The target was a phosphoesterase from the Patescibacteria group.

Target sequence (residues cited without a prefix): MKIAILSDTHDNTPVIVWIIEYLNQQGITTALHAGDVINPGVLFRFRDHYQGHLHFVFGNNDGEQALAERRANEAPNLTCHLQEMRLELEGKKLFMNHYSSISESVAKSGEFDVSIGGHDHEYRVIEYGQSLFINPGNTVTKDKWLPQPADEESGFVVLDLSTMKHERIMPPKELW

Starting antibody Fv (heavy chain H:, light chain L:, each numbered sequentially): VH: EVQLQQSGAELVRPGALVKLSCKASGFTLTNYNMHWVKQRPEQGLELIGWILTYSGNTIYDPKFQDKASITADTSSNTAYLQLSSLTSEDTAVYYCARLGATDGLYWGQGTTLTVSS VL: DIKMTQSPSSMSASLGESVTITCKASRDIYSDLSWYQQKPWKSPKTLIYYADNLADGVPSRFSGSGSGQDYSLTISSLESDDTATYYCLQQFSLLWTFGSGTKLELK

The predicted pose of the binder on its target:
Amino acid sequence: MKIAILSDTHDNTPVIVWIIEYLNQQGITTALHAGDVINPGVLFRFRDHYQGHLHFVFGNNDGEQALAERRANEAPNLTCHLQEMRLELEGKKLFMNHYSSISESVAKSGEFDVSIGGHDHEYRVIEYGQSLFINPGNTVTKDKWLPQPADEESGFVVLDLSTMKHERIMPPKELW
Amino acid sequence: EVQLQQSGAELVRPGALVKLSCKASGFTLTNYNMHWVKQRPEQGLELIGWILTYSGNTIYDPKFQDKASITADTSSNTAYLQLSSLTSEDTAVYYCARLGATDGLYWGQGTTLTVSS
Amino acid sequence: DIKMTQSPSSMSASLGESVTITCKASRDIYSDLSWYQQKPWKSPKTLIYYADNLADGVPSRFSGSGSGQDYSLTISSLESDDTATYYCLQQFSLLWTFGSGTKLELK
Repeated sequence: MKIAILSDTHDNTPVIVWIIEYLNQQGITTALHAGDVINPGVLFRFRDHYQGHLHFVFGNNDGEQALAERRANEAPNLTCHLQEMRLELEGKKLFMNHYSSISESVAKSGEFDVSIGGHDHEYRVIEYGQSLFINPGNTVTKDKWLPQPADEESGFVVLDLSTMKHERIMPPKELW
Repeated sequence: EVQLQQSGAELVRPGALVKLSCKASGFTLTNYNMHWVKQRPEQGLELIGWILTYSGNTIYDPKFQDKASITADTSSNTAYLQLSSLTSEDTAVYYCARLGATDGLYWGQGTTLTVSS
Repeated sequence: DIKMTQSPSSMSASLGESVTITCKASRDIYSDLSWYQQKPWKSPKTLIYYADNLADGVPSRFSGSGSGQDYSLTISSLESDDTATYYCLQQFSLLWTFGSGTKLELK
């Protein structure tokens, strides 16, 4: 089973549209979002366009959390975990919190197979014994009038739970 | 190119059951939700419901909960709307529709259903 | 759930004039509102999405505006081809609701 892991999208609609189409085309039916969507509109794009199920937590810049939680609870393909996710998929225990300082400490504890954080916008995957810590980085909105190399920093992670192998997926540069 | 080709016009009697089809081309049906919309003359447009085509999960407007059944056949790339216990109130044009990436709709050409004694 | 009040229900206008059609939502819909044109015997066609974004191939004399609960479609420099019924649609909720429509005829 492959899962998608993303964070800190900050209302970057063109990239989010591309990610959803990619996940649908690849048959990736579980997506985890570590927070900072800022506007519930990103969640509604997953609701309306994603064929799989999105699990998310709130980050430090997420406004209108009561609205986002209520609308997620109404949608068949969204689950709001508030501040912290604990989930088991294919015999793997997964933890997610927006703050990488928390999620990385959880990875060091060995209680979970996968621990996911965000917040600092730095892509990294680190092994702590048999636990895997993942920060998928960000997809922050770019000024299309200024050429930027941030496409190397913008992306998300696909993790294969059967092999524990990961791959960073970066959207096409023209969306930057 | 995205195309939604709907089945032909139907003339049926009250109390009957009908199944309307919407064949997708230019995209894989299981990658997108499919919506069904009813339009009566002079009444405007009403959402019937929609299906997550990958899982088969459905959402219905309460007005249509006991009237409509939405399904999808991934092998034929076709979505279906079944209407039961037909009355004259079911006489309408029925559209299938898919969201585009910009939330604009791709519409089928419509199927006219006439319920007449 | 969300009621869309569209006005006017019908209108007449002359070539070259500007007209405005309005939709009011029963609650904030966060600009998740689109506008459609439907000509006789045809399926609807997208004009505007997310309140103010012009769909591909739609002339720039069509424009959308609004936020919160109040939204407008403006058609400037009316052409004979603009004779149609216009609908708004909210897609904020799981269950879409359309406005009742505005029938536009040119004098």

None of these antibodies was made or assayed, so all structures and binding outcomes are predictions.

## Step 1: L:F92Q and L:W96R

In CDR-L3, L:Phe92 lay against the target's Phe44, Leu67 and Arg71 and made a backbone hydrogen bond to Arg47, while L:Trp96 had no steady partner. With both mutated, the modelled interface improved, and this became the working design.

L:Gln92 kept the Phe44 and Arg47 contacts, and L:Arg96 formed a salt bridge with Asp48. That charge pair may have outweighed the arginine's closeness to Arg47 and the loss of a salt bridge between H:Asp103 and Arg45.

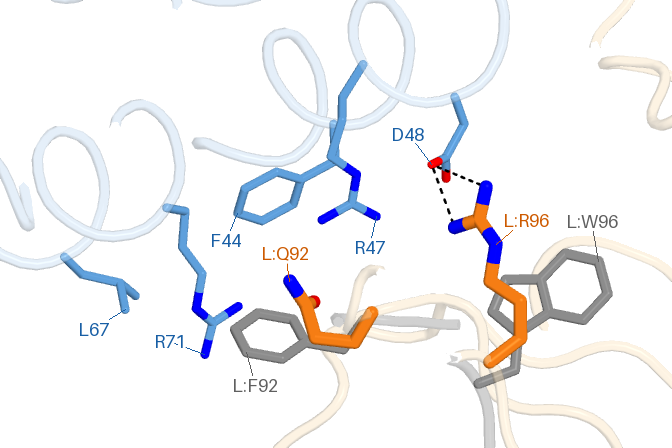
L:F92Q and L:W96R, with old side chains gray, new ones orange, and target Phe44, Arg47, Asp48, Leu67 and Arg71 blue. The close-ups each come from a single predicted structure, whose polar contacts are dashed; some don't hold up in repeat predictions, and the text doesn't count them.

## Step 2: H:Y32W and L:R96Y

This step replaced H:Tyr32 in CDR-H1, which only grazed Gln51, and L:Arg96, the partner of Asp48. Predicted binding was weaker than for the working design, and neither mutation was kept.

H:Trp32 made a backbone hydrogen bond to Gln51, and L:Tyr96 touched and hydrogen-bonded to Asp48. A neutral hydroxyl was probably a poor substitute for a positive charge beside that carboxylate.

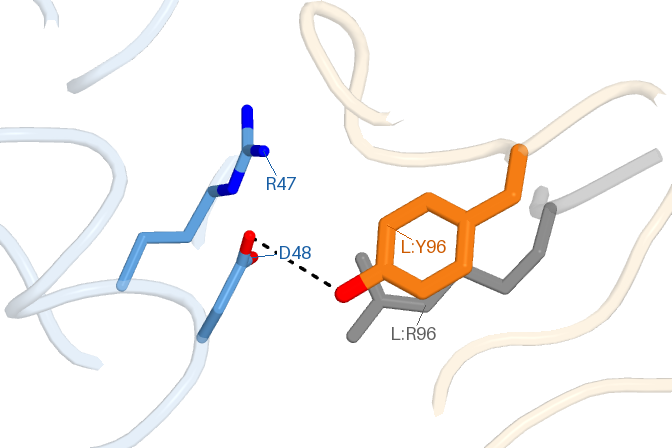
L:R96Y beside target Arg47 and Asp48.

## Step 3: L:Y50Q and L:Q92V

L:Tyr50 in CDR-L2 rested on Arg45 and hydrogen-bonded to His49, while L:Gln92 engaged Phe44 and Arg47. Replacing them made the modelled interaction much weaker, so the pair was dropped.

The antibody shifted on the target: L:Val92 now met Thr13 and Pro14, L:Gln50 scarcely reached Phe44, and CDR-H1 lost bonds to Asn24 and Gln51. One or both of the old residues likely helped hold the pose.

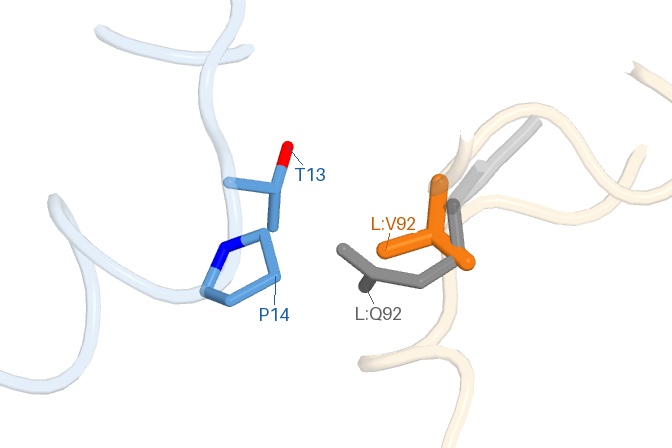
L:Q92V near target Thr13 and Pro14, with the old binder laid onto the new pose.

## Step 4: H:N31Q and H:A101V

H:Asn31 in CDR-H1 touched Asn24 and made a backbone hydrogen bond to it, and H:Ala101 in CDR-H3 sat against Val17 and His49. The modelled interface deteriorated with these larger residues, and the working design stood.

H:Gln31 retained only the backbone bond, and H:Val101 only the Val17 contact. L:Tyr50 also lost its bond to His49, suggesting that the branched valine disturbed the fit around that histidine.

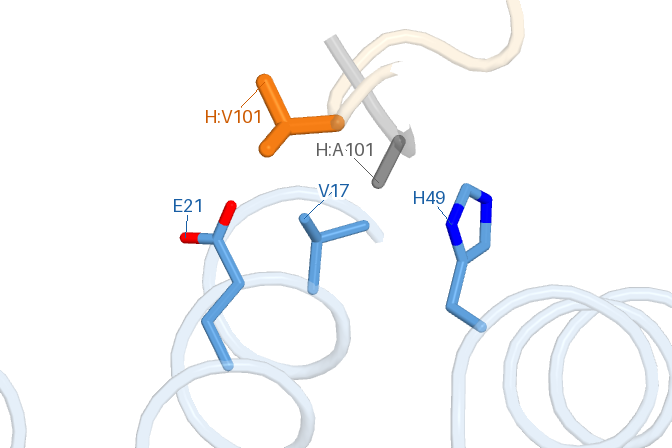
H:A101V among target Val17, Glu21 and His49.

## Step 5: H:L52R and H:G100A

H:Leu52 in CDR-H2 leaned on Asn77, and H:Gly100 in CDR-H3 just brushed His49. Predicted binding was far weaker after the mutations, and both were discarded.

H:Arg52 hydrogen-bonded to the backbone of target Arg47 and Tyr50 and lay against Gln51 and Asn77, while H:Ala100 made little contact. Nearby, H:Thr53 lost a bond to Gln51 and H:Asn57 left Pro76. The new bonds perhaps failed to repay the cost of accommodating a long, charged side chain.

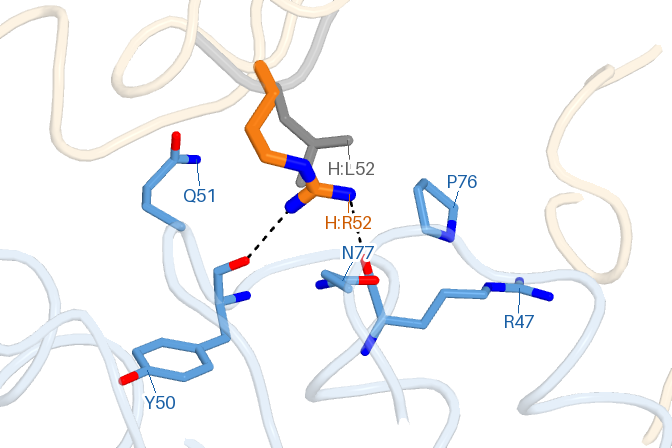
H:L52R with target Arg47, Tyr50, Gln51, Pro76 and Asn77.

## Step 6: H:N31L and L:I29L

Leucines replaced H:Asn31, the partner of Asn24, and L:Ile29 in CDR-L1, which had no consistent target contact. The modelled interaction got stronger, and both joined the working design.

H:Leu31 gave up the backbone bond but lay across Asn24 and Gln25, plausibly covering the nonpolar parts of their side chains. L:Leu29 stayed off the target, though its neighbor L:Tyr30 gained a contact with Pro40, so it may have helped indirectly. The gain came despite H:Thr53 losing its bonds to Gln51.

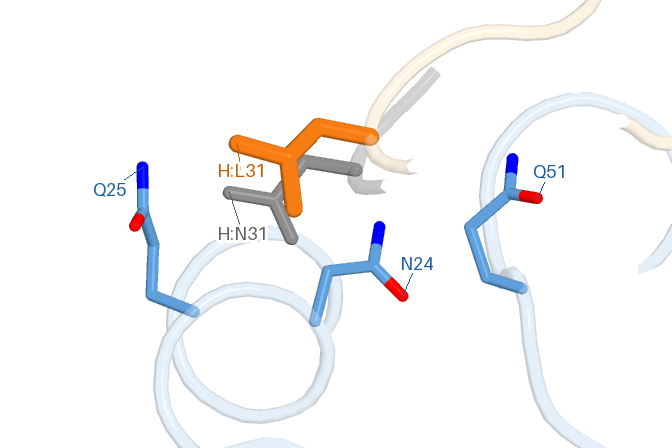
H:N31L with target Asn24, Gln25 and Gln51.

## Step 7: L:Q91E and L:Q92D

Both CDR-L3 glutamines made backbone hydrogen bonds to Arg47, and L:Gln92 also touched Phe44 and bonded to Arg71. With acids in their place, the modelled interface deteriorated sharply, and the glutamines stayed.

The backbone bonds survived, and L:Asp92 formed a salt bridge with Arg71 but left Phe44. L:Glu91 sat close to Asp48, and L:Tyr50 lost its His49 bond. Repulsion and lost contacts probably cost more than the salt bridge returned.

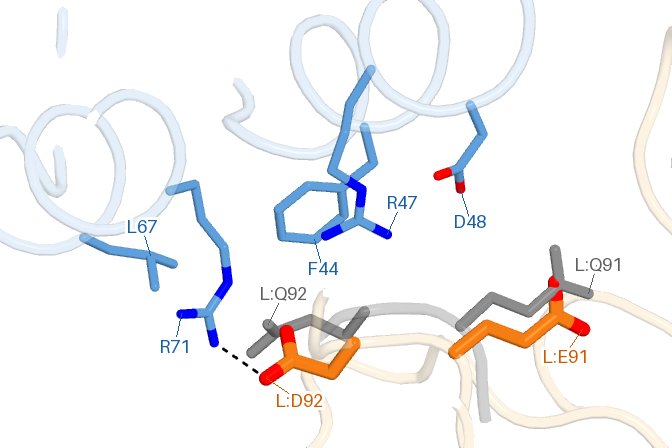
L:Q91E and L:Q92D facing target Phe44, Arg47, Asp48, Leu67 and Arg71.

## Step 8: H:L31Y and H:G100Q

H:Leu31 covered Asn24 and Gln25, and H:Gly100 lay at the edge of His49. Enlarging both left predicted binding much weaker, and the working design was unchanged.

The variant could not be placed reliably on the target, so no contacts explain the result. Crowding at either position is only a possibility.

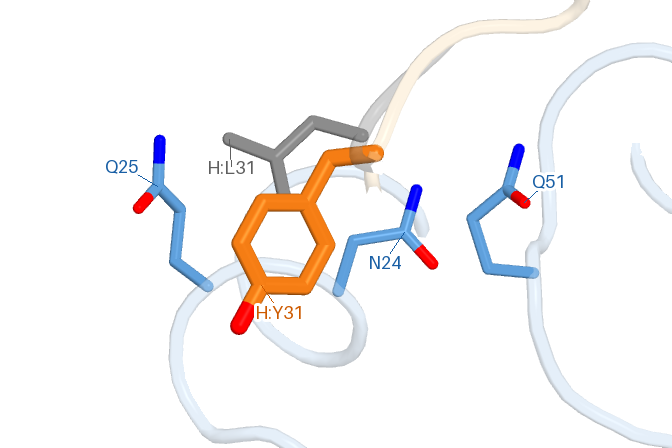
H:L31Y near target Asn24, Gln25 and Gln51, with the variant laid onto the earlier design's pose.

## Step 9: H:N57R and L:Y50H

H:Asn57 in CDR-H2 touched Pro76, while L:Tyr50 spanned Arg45 and His49. The modelled interaction became far weaker, and neither mutation went forward.

H:Arg57 still met Pro76 and L:His50 still rested on Arg45, but the hydrogen bond to target His49 was gone. Histidine presumably could not reach as far as the tyrosine hydroxyl, although a cost from the arginine cannot be excluded.

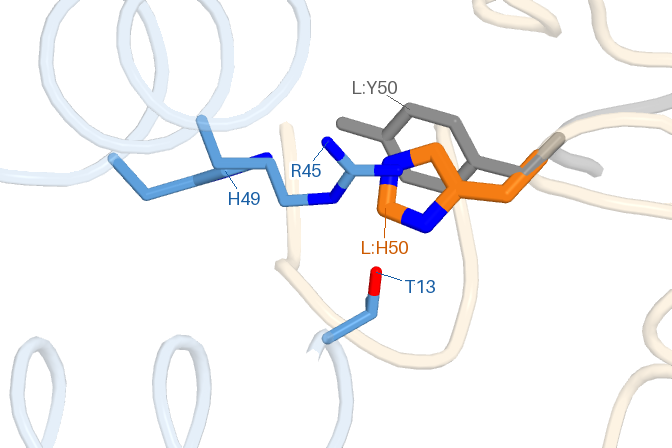
L:Y50H with target Thr13, Arg45 and His49.

## Step 10: L:Y30E and L:Y50F

Two tyrosines changed: L:Tyr30 in CDR-L1, which lay on Pro40, Glu64 and Leu67, and L:Tyr50, on Arg45 and His49. The result was a large deterioration of the modelled interface, so both tyrosines were retained.

L:Glu30 touched Pro40 and Phe44 and formed a salt bridge with Arg71, which lost its bond to L:Gln92. Lacking a hydroxyl, L:Phe50 kept only the Arg45 contact. Losing the His49 bond and the ring at L:30 could both have mattered.

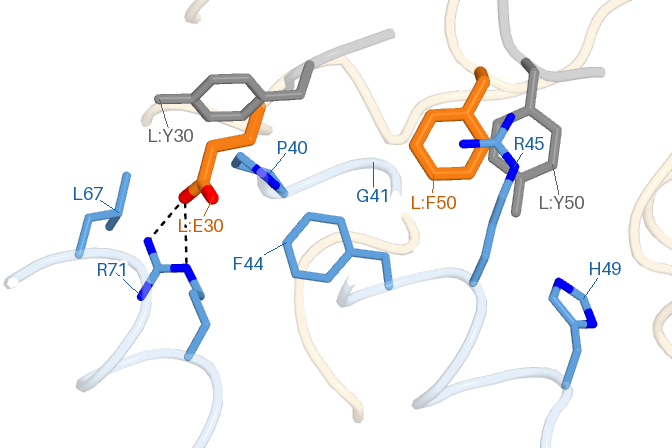
L:Y30E and L:Y50F with target Pro40, Phe44, Arg45, His49 and Arg71.

## Step 11: H:G100S and L:Q91G

H:Gly100 only skimmed His49, and L:Gln91 held Arg47 through a backbone hydrogen bond. Predicted binding was stronger with these mutations, which entered the working design.

The direct contacts do not explain why, since H:Ser100 and L:Gly91 made the same ones as before. Elsewhere, H:Thr53 regained its bonds to Gln51 and L:Tyr30 reached Asn39, so the loops may have settled into a better fit.

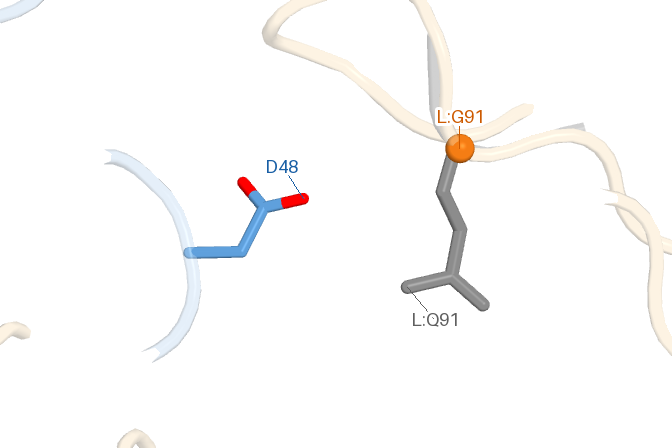
L:Q91G beside target Asp48.

## Step 12: H:L52I and H:N57K

In CDR-H2, H:Leu52 now touched Pro76 and Asn77, and H:Asn57 touched Pro76. The mutations left the modelled interaction essentially unchanged and were not adopted.

H:Ile52 traded Pro76 for Gln51, while H:Lys57 stayed on Pro76 and added a hydrogen bond to its backbone. Any gains and losses apparently balanced.

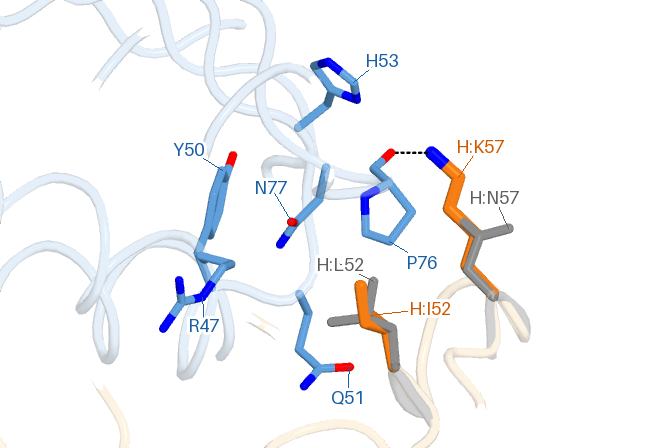
H:L52I and H:N57K with target Gln51, Pro76 and Asn77.

## Step 13: H:Y32G and L:S93D

H:Tyr32 had marginal contact with Gln51, and L:Ser93 in CDR-L3 made a backbone hydrogen bond to Arg47. Predicted binding came out weaker, and the pair was set aside.

L:Asp93 exchanged that bond for a salt bridge with Arg71, but also approached the acidic Glu74. H:Gly32 made a backbone bond to Gln51 as H:Asn33 and H:Thr53 lost bonds to it. Either the repulsion or this rearrangement could have been responsible.

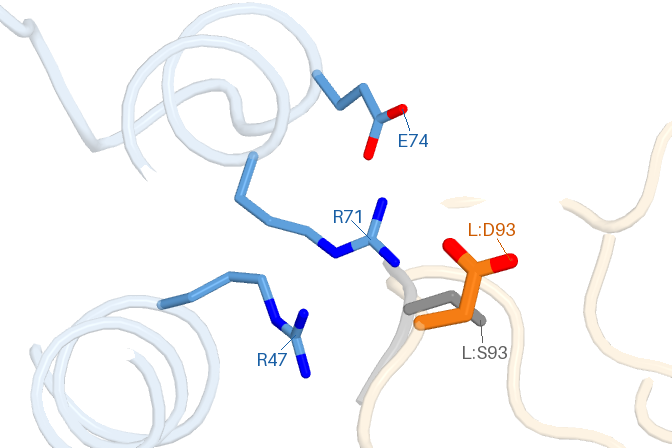
L:S93D among target Arg47, Arg71 and Glu74.

## Step 14: H:N57F and L:Y30D

H:Asn57 sat on Pro76, and L:Tyr30 by now covered Asn39, Pro40, Phe44 and Leu67. The modelled interface deteriorated, leaving the working design as it was.

H:Phe57 preserved the Pro76 contact, but L:Asp30 only grazed Asn39 and Gly41. A short, charged side chain was probably ill suited to this largely nonpolar patch.

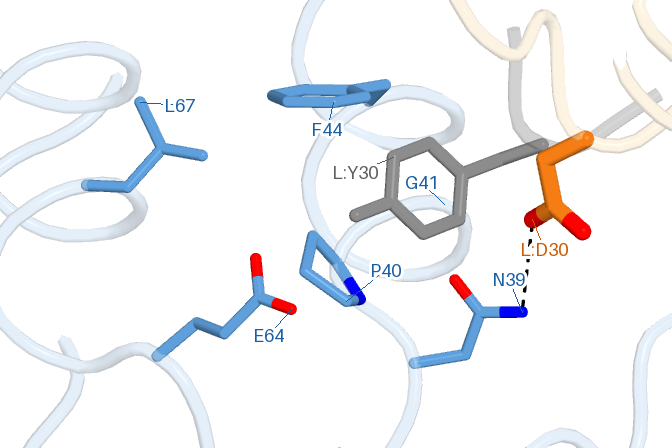
L:Y30D with target Asn39, Pro40, Gly41, Phe44, Glu64 and Leu67.

## What the predictions favored

The best design came from step 11 and carried H:N31L, H:G100S, L:I29L, L:Q91G, L:F92Q and L:W96R. Its interface was modelled with confidence, and its predicted binding was far stronger than at the start.

Final sequence: VH: EVQLQQSGAELVRPGALVKLSCKASGFTLTLYNMHWVKQRPEQGLELIGWILTYSGNTIYDPKFQDKASITADTSSNTAYLQLSSLTSEDTAVYYCARLSATDGLYWGQGTTLTVSS VL: DIKMTQSPSSMSASLGESVTITCKASRDLYSDLSWYQQKPWKSPKTLIYYADNLADGVPSRFSGSGSGQDYSLTISSLESDDTATYYCLQGQSLLRTFGSGTKLELK

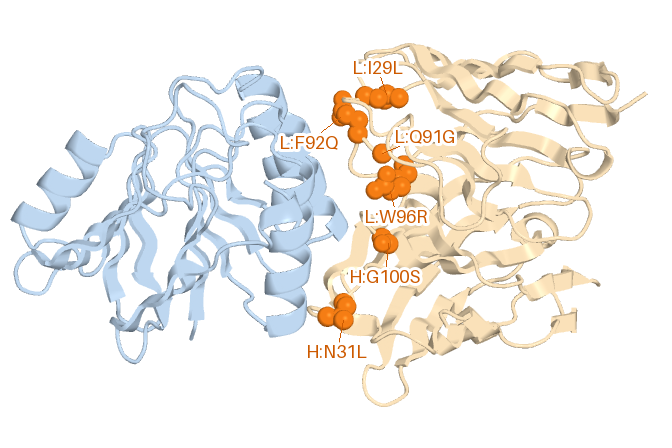
The final complex, with the target pale blue, the binder pale orange and side chains that differ from the start as orange spheres.

Because mutations came in pairs, preferences at single positions are inferences. Much of the interface lay along the target helix from Pro40 to His49. There the predictions favored a broad aromatic side chain at L:30 over Pro40, Phe44 and nearby Leu67, a tyrosine at L:50 to bond with His49, and a positive charge at L:96 opposite Asp48. Neutral residues at L:91 to L:93 held Arg47 through backbone bonds, and the small H:Ser100 and H:Ala101 fitted beside His49.

Beyond that helix, they favored leucine at H:31 against Asn24 and Gln25, and hydrogen bonds to Gln51 from H:Asn33, H:Thr53 and H:Tyr54. Aliphatic side chains at H:52, H:59 and L:94 covered the stretch from Glu74 to Asn77.

The predictions argued against acidic binder residues near Asp48 or Glu74, extra bulk at H:100 and H:101, and giving up either L:Tyr30 or L:Tyr50. A salt bridge to Arg71 was not enough: every variant that gained one also lost other contacts and had weaker predicted binding.